The starting design is a nanobody that sits against the prolyl-tRNA editing protein ProX from Bacillota, mainly through CDR3.

Starting design: QLQLVESGGGLVQAGGSMRLSCAASGSISNYWMGWHRQAPGKQRELVAAINVDDTNYDDSVKGRFTISRDNTKNTVYLQMNSLKVEDTAVYYCARFDEFNGNTEYWGQGTQVTVSS

Target: MLSKQDIYDLLDKHGIIYAPYAHSAVYTMEEMDALPIPHKELVVKNLFLRDDRKKVYYLVTLPGHKTVSFKMLANRIPSRPLSFASEEKLQELLMLQKGHVTPFGLLNDARQTVVMVFDKSLQGQRVGIHPLENNATVFLALDDLITLLEEHGNPVILCNLDVPLL

In silico complex, binder last:
């Protein structure tokens, strides 16, 4: 099982520029917003989903200010109808607990079966994500993150996740 | 902090109906809200969830239970029809936080008992 330090070591080994910030453990966006760290507008949401047949699992990452519609998401990936995955499956596939979900969790996916989905608006941007532990946040270029995940072997999809409002 | 208060539980005969309410002390507008239940000796399981116009139901309740919300009242409802003895459980309201994946704030629960 990988640690926060293993993530930093991996980023260093690949020559990836990143900005790490240590802080108290956070479980909600409200707790994250209260932290005295810079660049909080770059922090993203992370959802662990599955299809209605429980065959395909998705990690979906989008900007913190956006909302998600599972119907629209399924149309745009595309996928079968989507639901929240169980905490049991989160632990089985990614070795993560609820409150710790992060794209770096795919590095624990030994079978490379979880599909990574990024909102297309994140392309070319930096993102703030937890280095497996929710007591730190790492800011790095999305393109560098994608490179790591694809080298690990997981499928990566960029998809427009905008939800029409009103 | 966010408080969730369930109400509407009680005793009902099999085949009957019951409506649960969950009042939140803060906004629920941009969050998945859900109902879980825990029968004696079993793990807590998700029953239904709602966000915006999307809903998710466990297979055991599809067609019998309906989740809904009133964002102006910060309230979530669970309409339970055609109740069965196996629906007997403590029902918990939850708010899902999308930030770190499915972190849930919990209410204290309301007992639903379905008698034969």
């Amino acid at each position: 099982m990988l640690s926060k330090q293993d993530i930093y070591d991996l980023l260093d080994k690949h020559g990836i520029i990143y900005a790490p910030y240590a802080h108290s453990a956070v479980y909600t966006m409200e707790e994250m917003d209260a932290l005295p760290i810079p660049h909080k507008e770059l922090v993203v949401k992370n959802l662990f989903l599955r299809d209605d047949r429980k065959k395909v699992y998705y990690l979906v990452t989008l900007p913190g200010h956006k909302t998600v519609s599972f119907k629209m998401l399924a149309n745009r990936i595309p996928s079968r109808p989507l639901s929240f995955a169980s905490e049991e499956k989160l632990q089985e596939l990614l070795m993560l607990q609820k409150g710790h979900v992060t794209p770096f969790g795919l590095l624990n996916d030994a079978r490379q079966t979880v599909v990574m989905v990024f909102d297309k608006s994140l392309q070319g941007q930096r993102v703030g994500i937890h280095p497996l532990e929710n007591n730190a946040t790492v800011f790095l270029a999305l393109d560098d993150l994608i490179t790591l995940l694809e080298e690990h072997g997981n499928p990566v999809i960029l998809c427009n996740l905008d939800v029409p409002l009103l | 902090q966010l408080q969730l208060v369930e109400s509407g539980g009680g005793l009902v005969q099999a085949g009957g109906s019951m409506r649960l309410s969950c009042a939140a002390s803060g906004s629920i507008s941009n969050y998945w809200m859900g109902w879980h239940r825990q029968a004696p000796g079993k793990q807590r399981e998700l029953v239904a969830a709602i966000n915006v116009d999307d809903t998710n139901y466990d297979d055991s309740v599809k067609g019998r239970f309906t989740i809904s919300r009133d964002n102006t009242k910060n309230t979530v409802y669970l309409q339970m029809n055609s109740l069965k003895v196996e629906d007997t459980a403590v029902y918990y309201c939850a708010r899902f936080d999308e930030f770190n994946g499915n972190t849930e704030y919990w209410g204290q629960g309301t007992q639903v008992t379905v008698s034969s």

Numbering is sequential along each chain. Binder residues 97–101 lie against the target's Val26–Met32 stretch, Lys45–Leu47 strand and Gly99 loop, while CDR2 reaches target Ser69 and Ser83. All structures and binding effects here, however plausible, are computed rather than measured.

## Mutant 1

What does p.Asn102Glu/p.Glu104Asp do in CDR3?

Prediction: It ranks lower. Asn102 originally touches target Phe84 and Lys98, and Glu104 forms a salt bridge with that lysine. The mutant cannot be placed reliably, leaving the cause unclear.

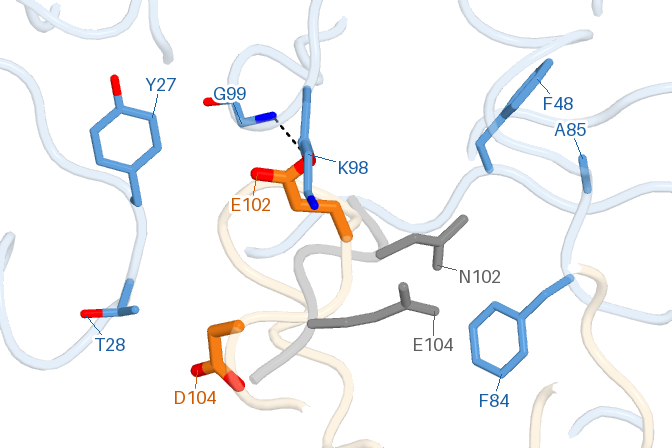
Mutations p.Asn102Glu/p.Glu104Asp near target Phe84 and Lys98, with old side chains gray, new ones orange and target residues blue. Only one of the repeated predictions is pictured each time, with dashes for its possible hydrogen bonds; the text counts only contacts that most of the models share.

## Mutant 2

How does p.Asp54Lys/p.Asn56Phe fare in CDR2?

Prediction: It is computed to be very unfavorable. Asp54 hydrogen-bonds to target Ser69 and the Phe70–Lys71 backbone, and Asn56 to target Ser83. No dependable pose emerges, but neither new side chain can accept hydrogen bonds.

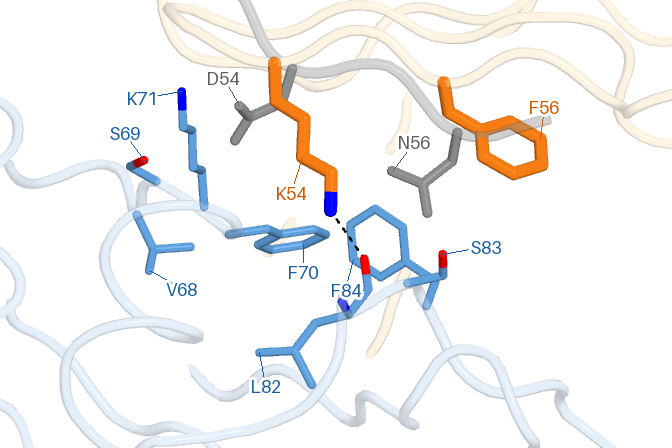
Mutations p.Asp54Lys/p.Asn56Phe near target Ser69, Lys71 and Ser83.

## Mutant 3

What about p.Asn56Asp/p.Phe99Leu?

Prediction: It ranks higher and is carried forward. Asp56 keeps target Ser83 and adds a hydrogen bond to the Phe84 backbone. The smaller Leu99 touches less of the target but retains Thr28 and Met29. Either mutation could be responsible.

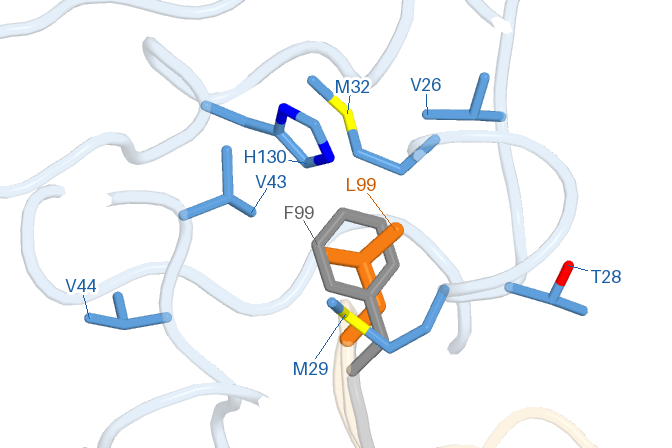
Mutation p.Phe99Leu near target Thr28, Met29 and Met32.

## Mutant 4

What follows from p.Leu99Phe/p.Gly101Ser?

Prediction: Binding is less likely, by the model. Phe99 packs more widely and Ser101 hydrogen-bonds to the target backbone, but binder Glu98 loses its backbone bond to target Asn46. The added bulk may displace the loop.

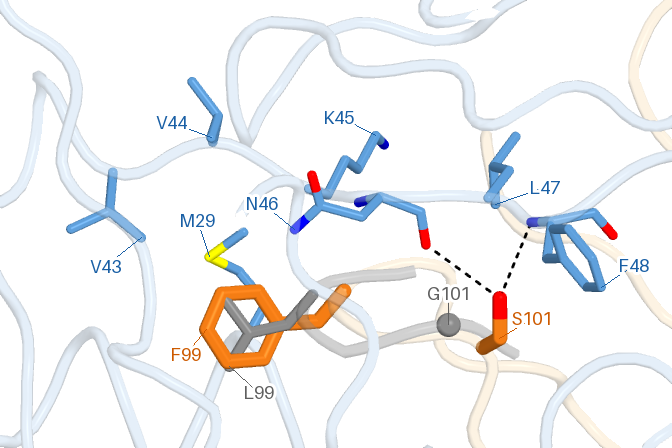
Mutations p.Leu99Phe/p.Gly101Ser near target Met29, Asn46 and Phe48.

## Mutant 5

How does CDR2 take p.Asn51Tyr/p.Asp54Glu?

Prediction: The pair is predicted to be helpful and is kept. Tyr51 trades hydrogen bonds for packing against target Thr67 and Ser69, while Glu54 preserves the aspartate's contacts. Binder Asn30 and Trp32 gain hydrogen bonds nearby, which may contribute.

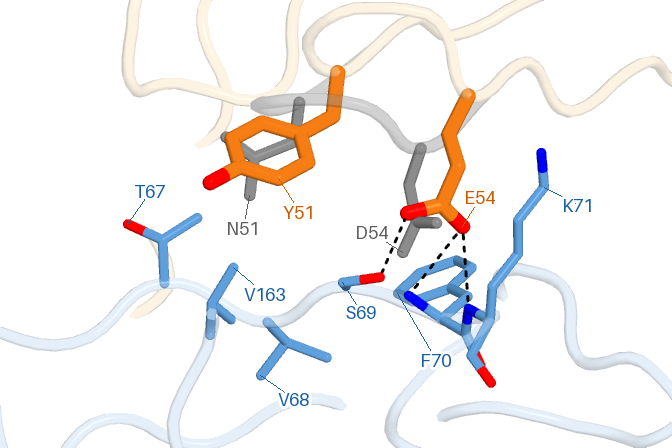
Mutations p.Asn51Tyr/p.Asp54Glu along target Thr67–Lys71.

## Mutant 6

What comes of p.Asp56Trp/p.Asp97Glu?

Prediction: It ranks far lower. Bulky Trp56 only grazes target Ser83, giving up the hydrogen bonds there and at Phe84. Glu97 loses the bond to target Met29's backbone and lies near Glu30, which probably repels it.

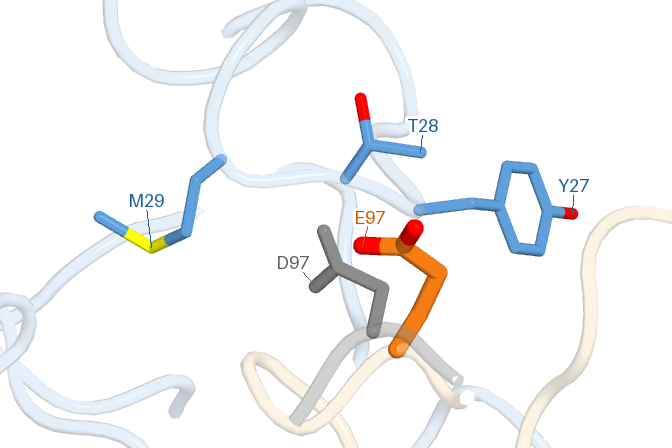
Mutation p.Asp97Glu beside target Tyr27–Met29.

## Mutant 7

Where does p.Glu54His/p.Phe96Asn rank?

Prediction: It ranks far lower, with no trustworthy pose. Gone are the acid that bonds to target Ser69–Lys71 and the ring resting on target Phe84. Either loss could matter.

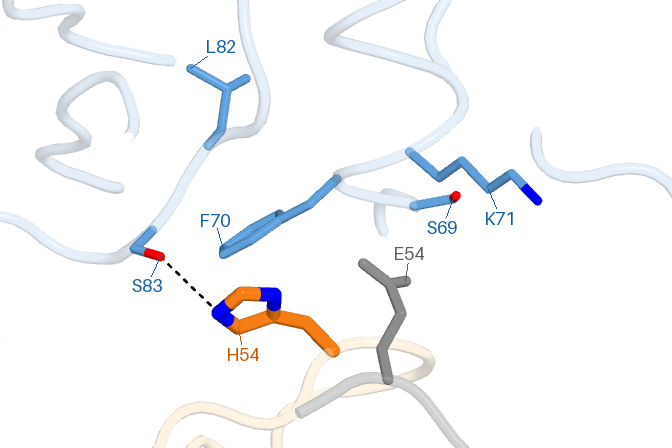
Mutation p.Glu54His beside target Ser69–Lys71.

## Mutant 8

What does p.Asn102Ala/p.Thr103Trp do?

Prediction: It is computed to be favorable and becomes the best design so far. Ala102 largely withdraws from target Gly99. Trp103 lies against target Phe84, whereas threonine has no steady partner, so aromatic packing plausibly contributes.

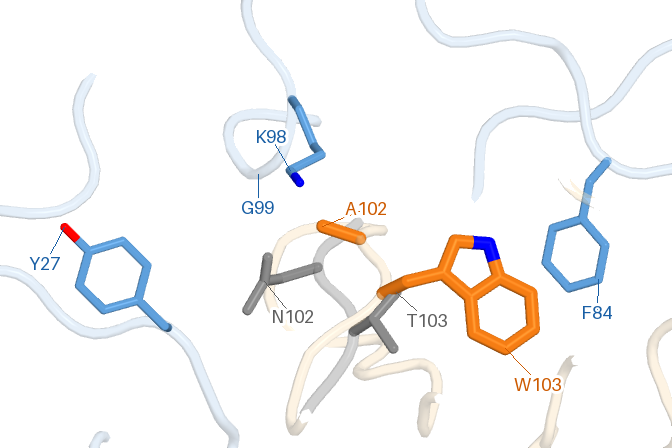
Mutations p.Asn102Ala/p.Thr103Trp near target Phe84, Lys98 and Gly99.

## Mutant 9

How does p.Asp56Asn/p.Leu99His compare?

Prediction: The pair is predicted to be harmful. Asn56 bonds to the target backbone at Leu82 instead of Phe84. His99 gains a hydrogen bond to target His130, but its polar ring may suit the neighboring methionines poorly.

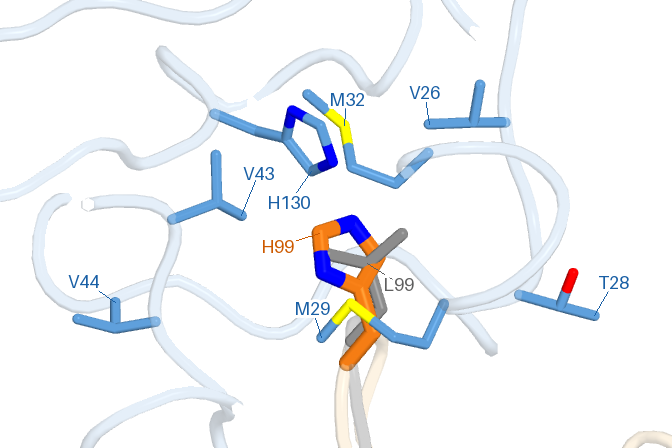
Mutation p.Leu99His near target Met29, Met32 and His130.

## Mutant 10

What happens with p.Trp32Phe/p.Asn100Val?

Prediction: By the model, this mutant is much less likely to bind. Phe32, in CDR1, still meets target Phe70 and Phe84. Nonpolar Val100 cannot make asparagine's side-chain hydrogen bonds to target Val26, Gly99 and His130, a likely cost.

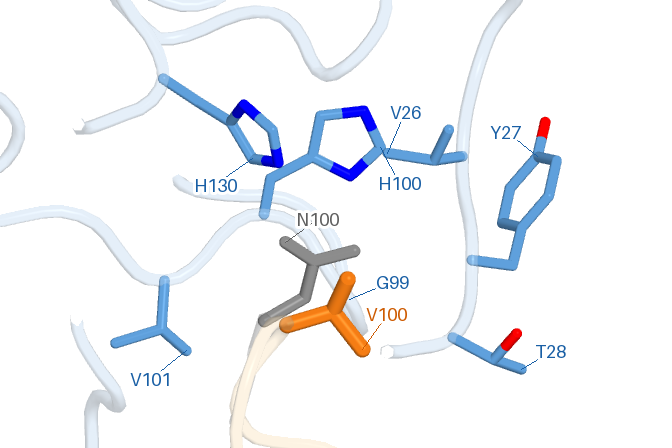
Mutation p.Asn100Val near target Val26, Gly99 and His130.

## Mutant 11

How does CDR3 take p.Arg95Trp/p.Phe96Ile?

Prediction: The pair is computed to be strongly unfavorable. Trp95 exchanges a salt bridge with target Glu30 for packing on Thr28, and Ile96 keeps target Phe84 but loses Leu47. Both charge and reach may matter.

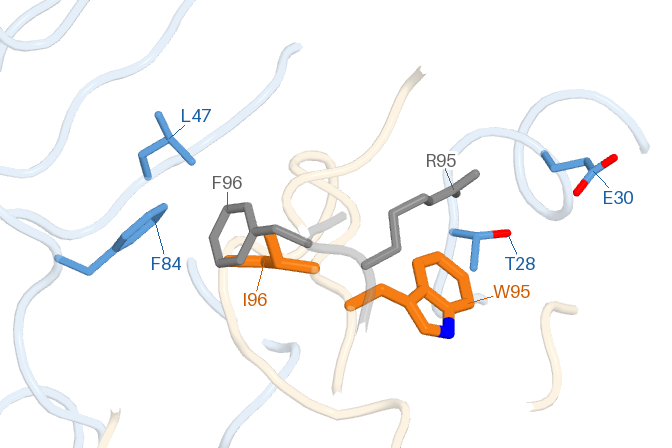
Mutations p.Arg95Trp/p.Phe96Ile near target Glu30, Leu47 and Phe84.

## Mutant 12

What about p.Asn100Phe/p.Glu104Val?

Prediction: It ranks lower. Phe100 packs broadly around target Val26 and His130, which apparently does not repay asparagine's lost hydrogen bonds. Val104 touches target Thr28, as glutamate does.

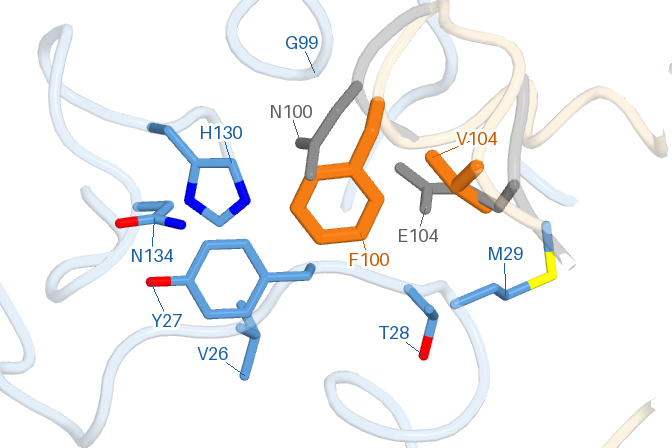
Mutations p.Asn100Phe/p.Glu104Val near target Val26, Thr28 and His130.

## Mutant 13

What follows from p.Trp32Tyr/p.Asn100Asp?

Prediction: The change is computed to be unfavorable. Tyr32 adds hydrogen bonds to the target backbone at Val68 and Phe70. Asp100 keeps target His130 but loses the bonds to the Val26 and Gly99 backbone, probably because it lacks asparagine's donor group.

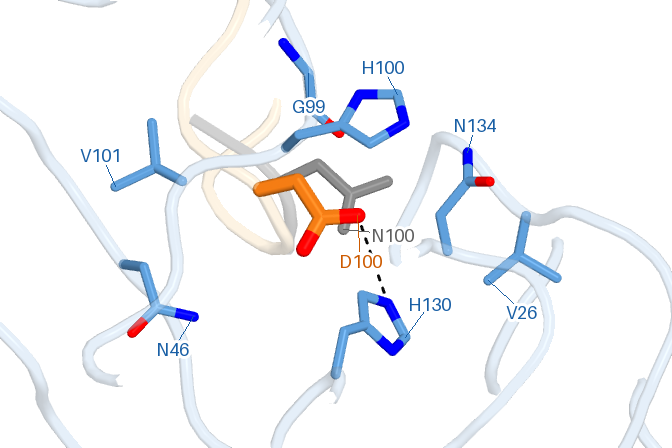
Mutation p.Asn100Asp near target Val26, Gly99 and His130.

## Mutant 14

How does p.Tyr51Phe/p.Glu54Asp fare?

Prediction: It is predicted to be harmless, ranking about level, and is not kept. Phe51 touches target Thr67 without needing a hydroxyl. Asp54 retains the hydrogen bonds and adds a salt bridge to target Lys71, with no evident net benefit.

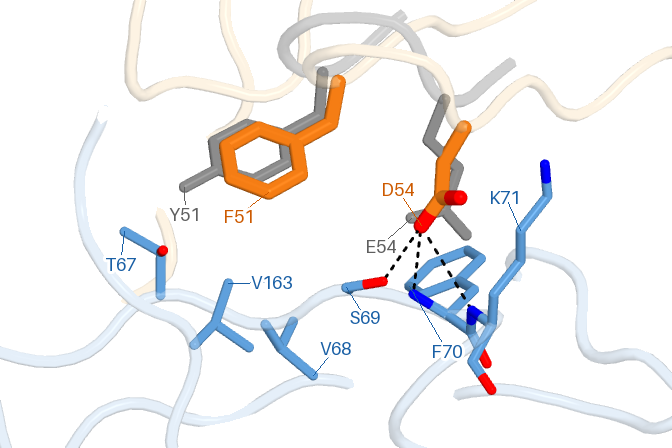
Mutations p.Tyr51Phe/p.Glu54Asp along target Thr67–Lys71.

## Mutant 15

What does p.Asn30Gly/p.Tyr31Gly do in CDR1?

Prediction: Binding becomes less likely, by the model. Asn30 has no steady contact to lose, but Tyr31's hydrogen bond to target Glu30 disappears, as does binder Asp97's hold on target Thr28 and Met29. The glycines may also loosen the loop.

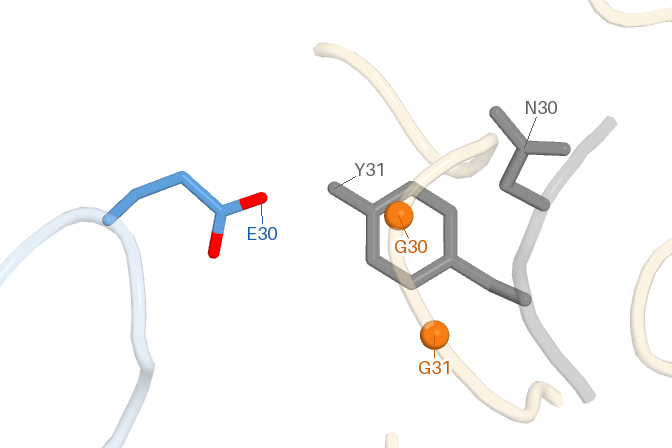
Mutations p.Asn30Gly/p.Tyr31Gly near target Glu30.

## Mutant 16

Where does p.Asn100Phe/p.Glu104Asp rank?

Prediction: It ranks far below the best design so far. Phe100 again forfeits the side-chain hydrogen bonds, the shorter Asp104 scarcely reaches target Thr28, and binder Leu99 slips off target Val26 and Thr28.

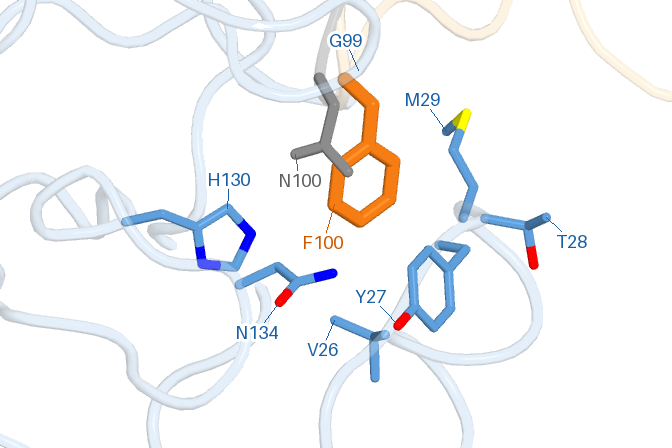
Mutation p.Asn100Phe near target Val26, Tyr27 and His130.

## Mutant 17

What comes of p.Tyr51Leu/p.Glu104Val?

Prediction: It ranks higher and is carried forward. Leu51 touches target Thr67 and Val104 target Thr28, just like their predecessors, so the contacts do not explain the gain. Val104 also appears in mutant 12, suggesting that Phe100 is the liability there.

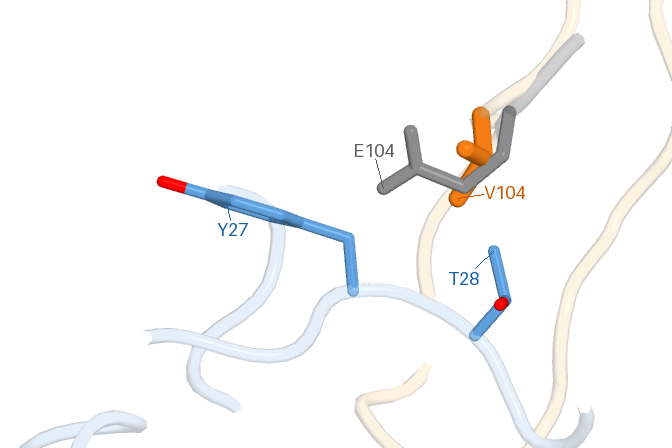
Mutation p.Glu104Val beside target Tyr27 and Thr28.

## Mutant 18

How does p.Asp97Ile/p.Glu98Asp compare?

Prediction: The pair is predicted to be very harmful. Asp98 keeps glutamate's contacts, including the salt bridge to target Lys45. Ile97 removes a like charge near target Glu30 but loses the bond to Met29's backbone, and binder Arg95 loses its salt bridge. These losses may outweigh the relief.

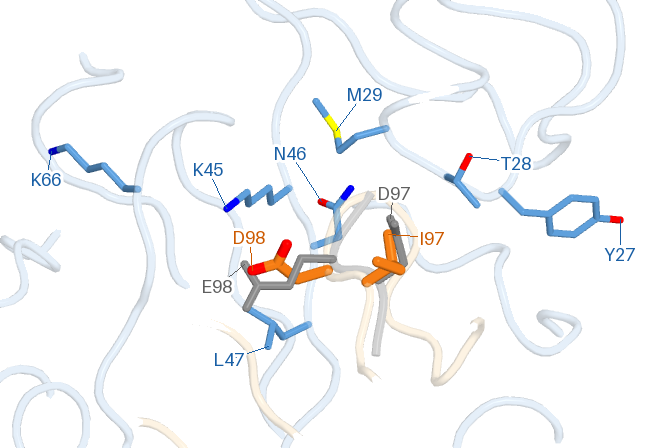
Mutations p.Asp97Ile/p.Glu98Asp near target Thr28, Met29 and Lys45.

## The resulting design

Mutant 17 is the overall best, ranking far above the start with a confidently predicted interface. It carries p.Asn51Leu/p.Asp54Glu/p.Asn56Asp/p.Phe99Leu/p.Asn102Ala/p.Thr103Trp/p.Glu104Val.

Final design: QLQLVESGGGLVQAGGSMRLSCAASGSISNYWMGWHRQAPGKQRELVAAILVDETDYDDSVKGRFTISRDNTKNTVYLQMNSLKVEDTAVYYCARFDELNGAWVYWGQGTQVTVSS

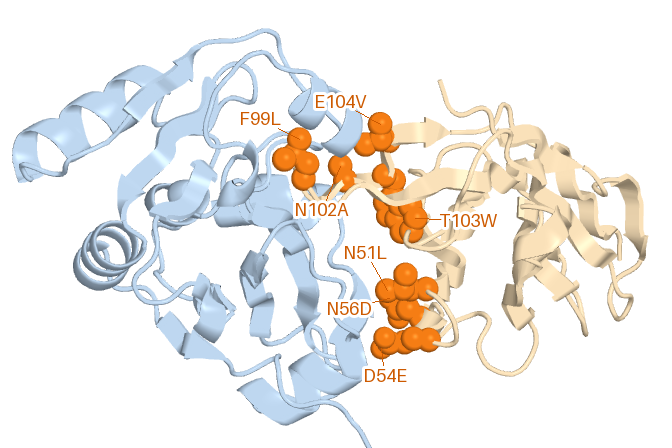
The whole final complex, with the target pale blue, the binder pale orange and changed side chains as orange spheres.

Because mutations come in pairs, preferences at single positions are inferences. In CDR3, the predictions favor well-placed polar groups: Arg95 and Glu98 opposite target Glu30 and Lys45, with Asp97 and Asn100 bonding to the target backbone. Alongside these, they favor Leu99 against the target's methionines and a small Gly101. Around target Phe84, they favor the binder's aromatic Trp32, Phe96 and Trp103. In CDR2, they favor either acid at 54 and aspartate at 56, while aliphatic side chains suit binder positions 51 and 104.

The predictions argue against trading hydrogen bonds or salt bridges for hydrophobic bulk at binder positions 56, 95, 97 and 100, putting lysine or histidine at 54, or reducing 30 and 31 to glycines.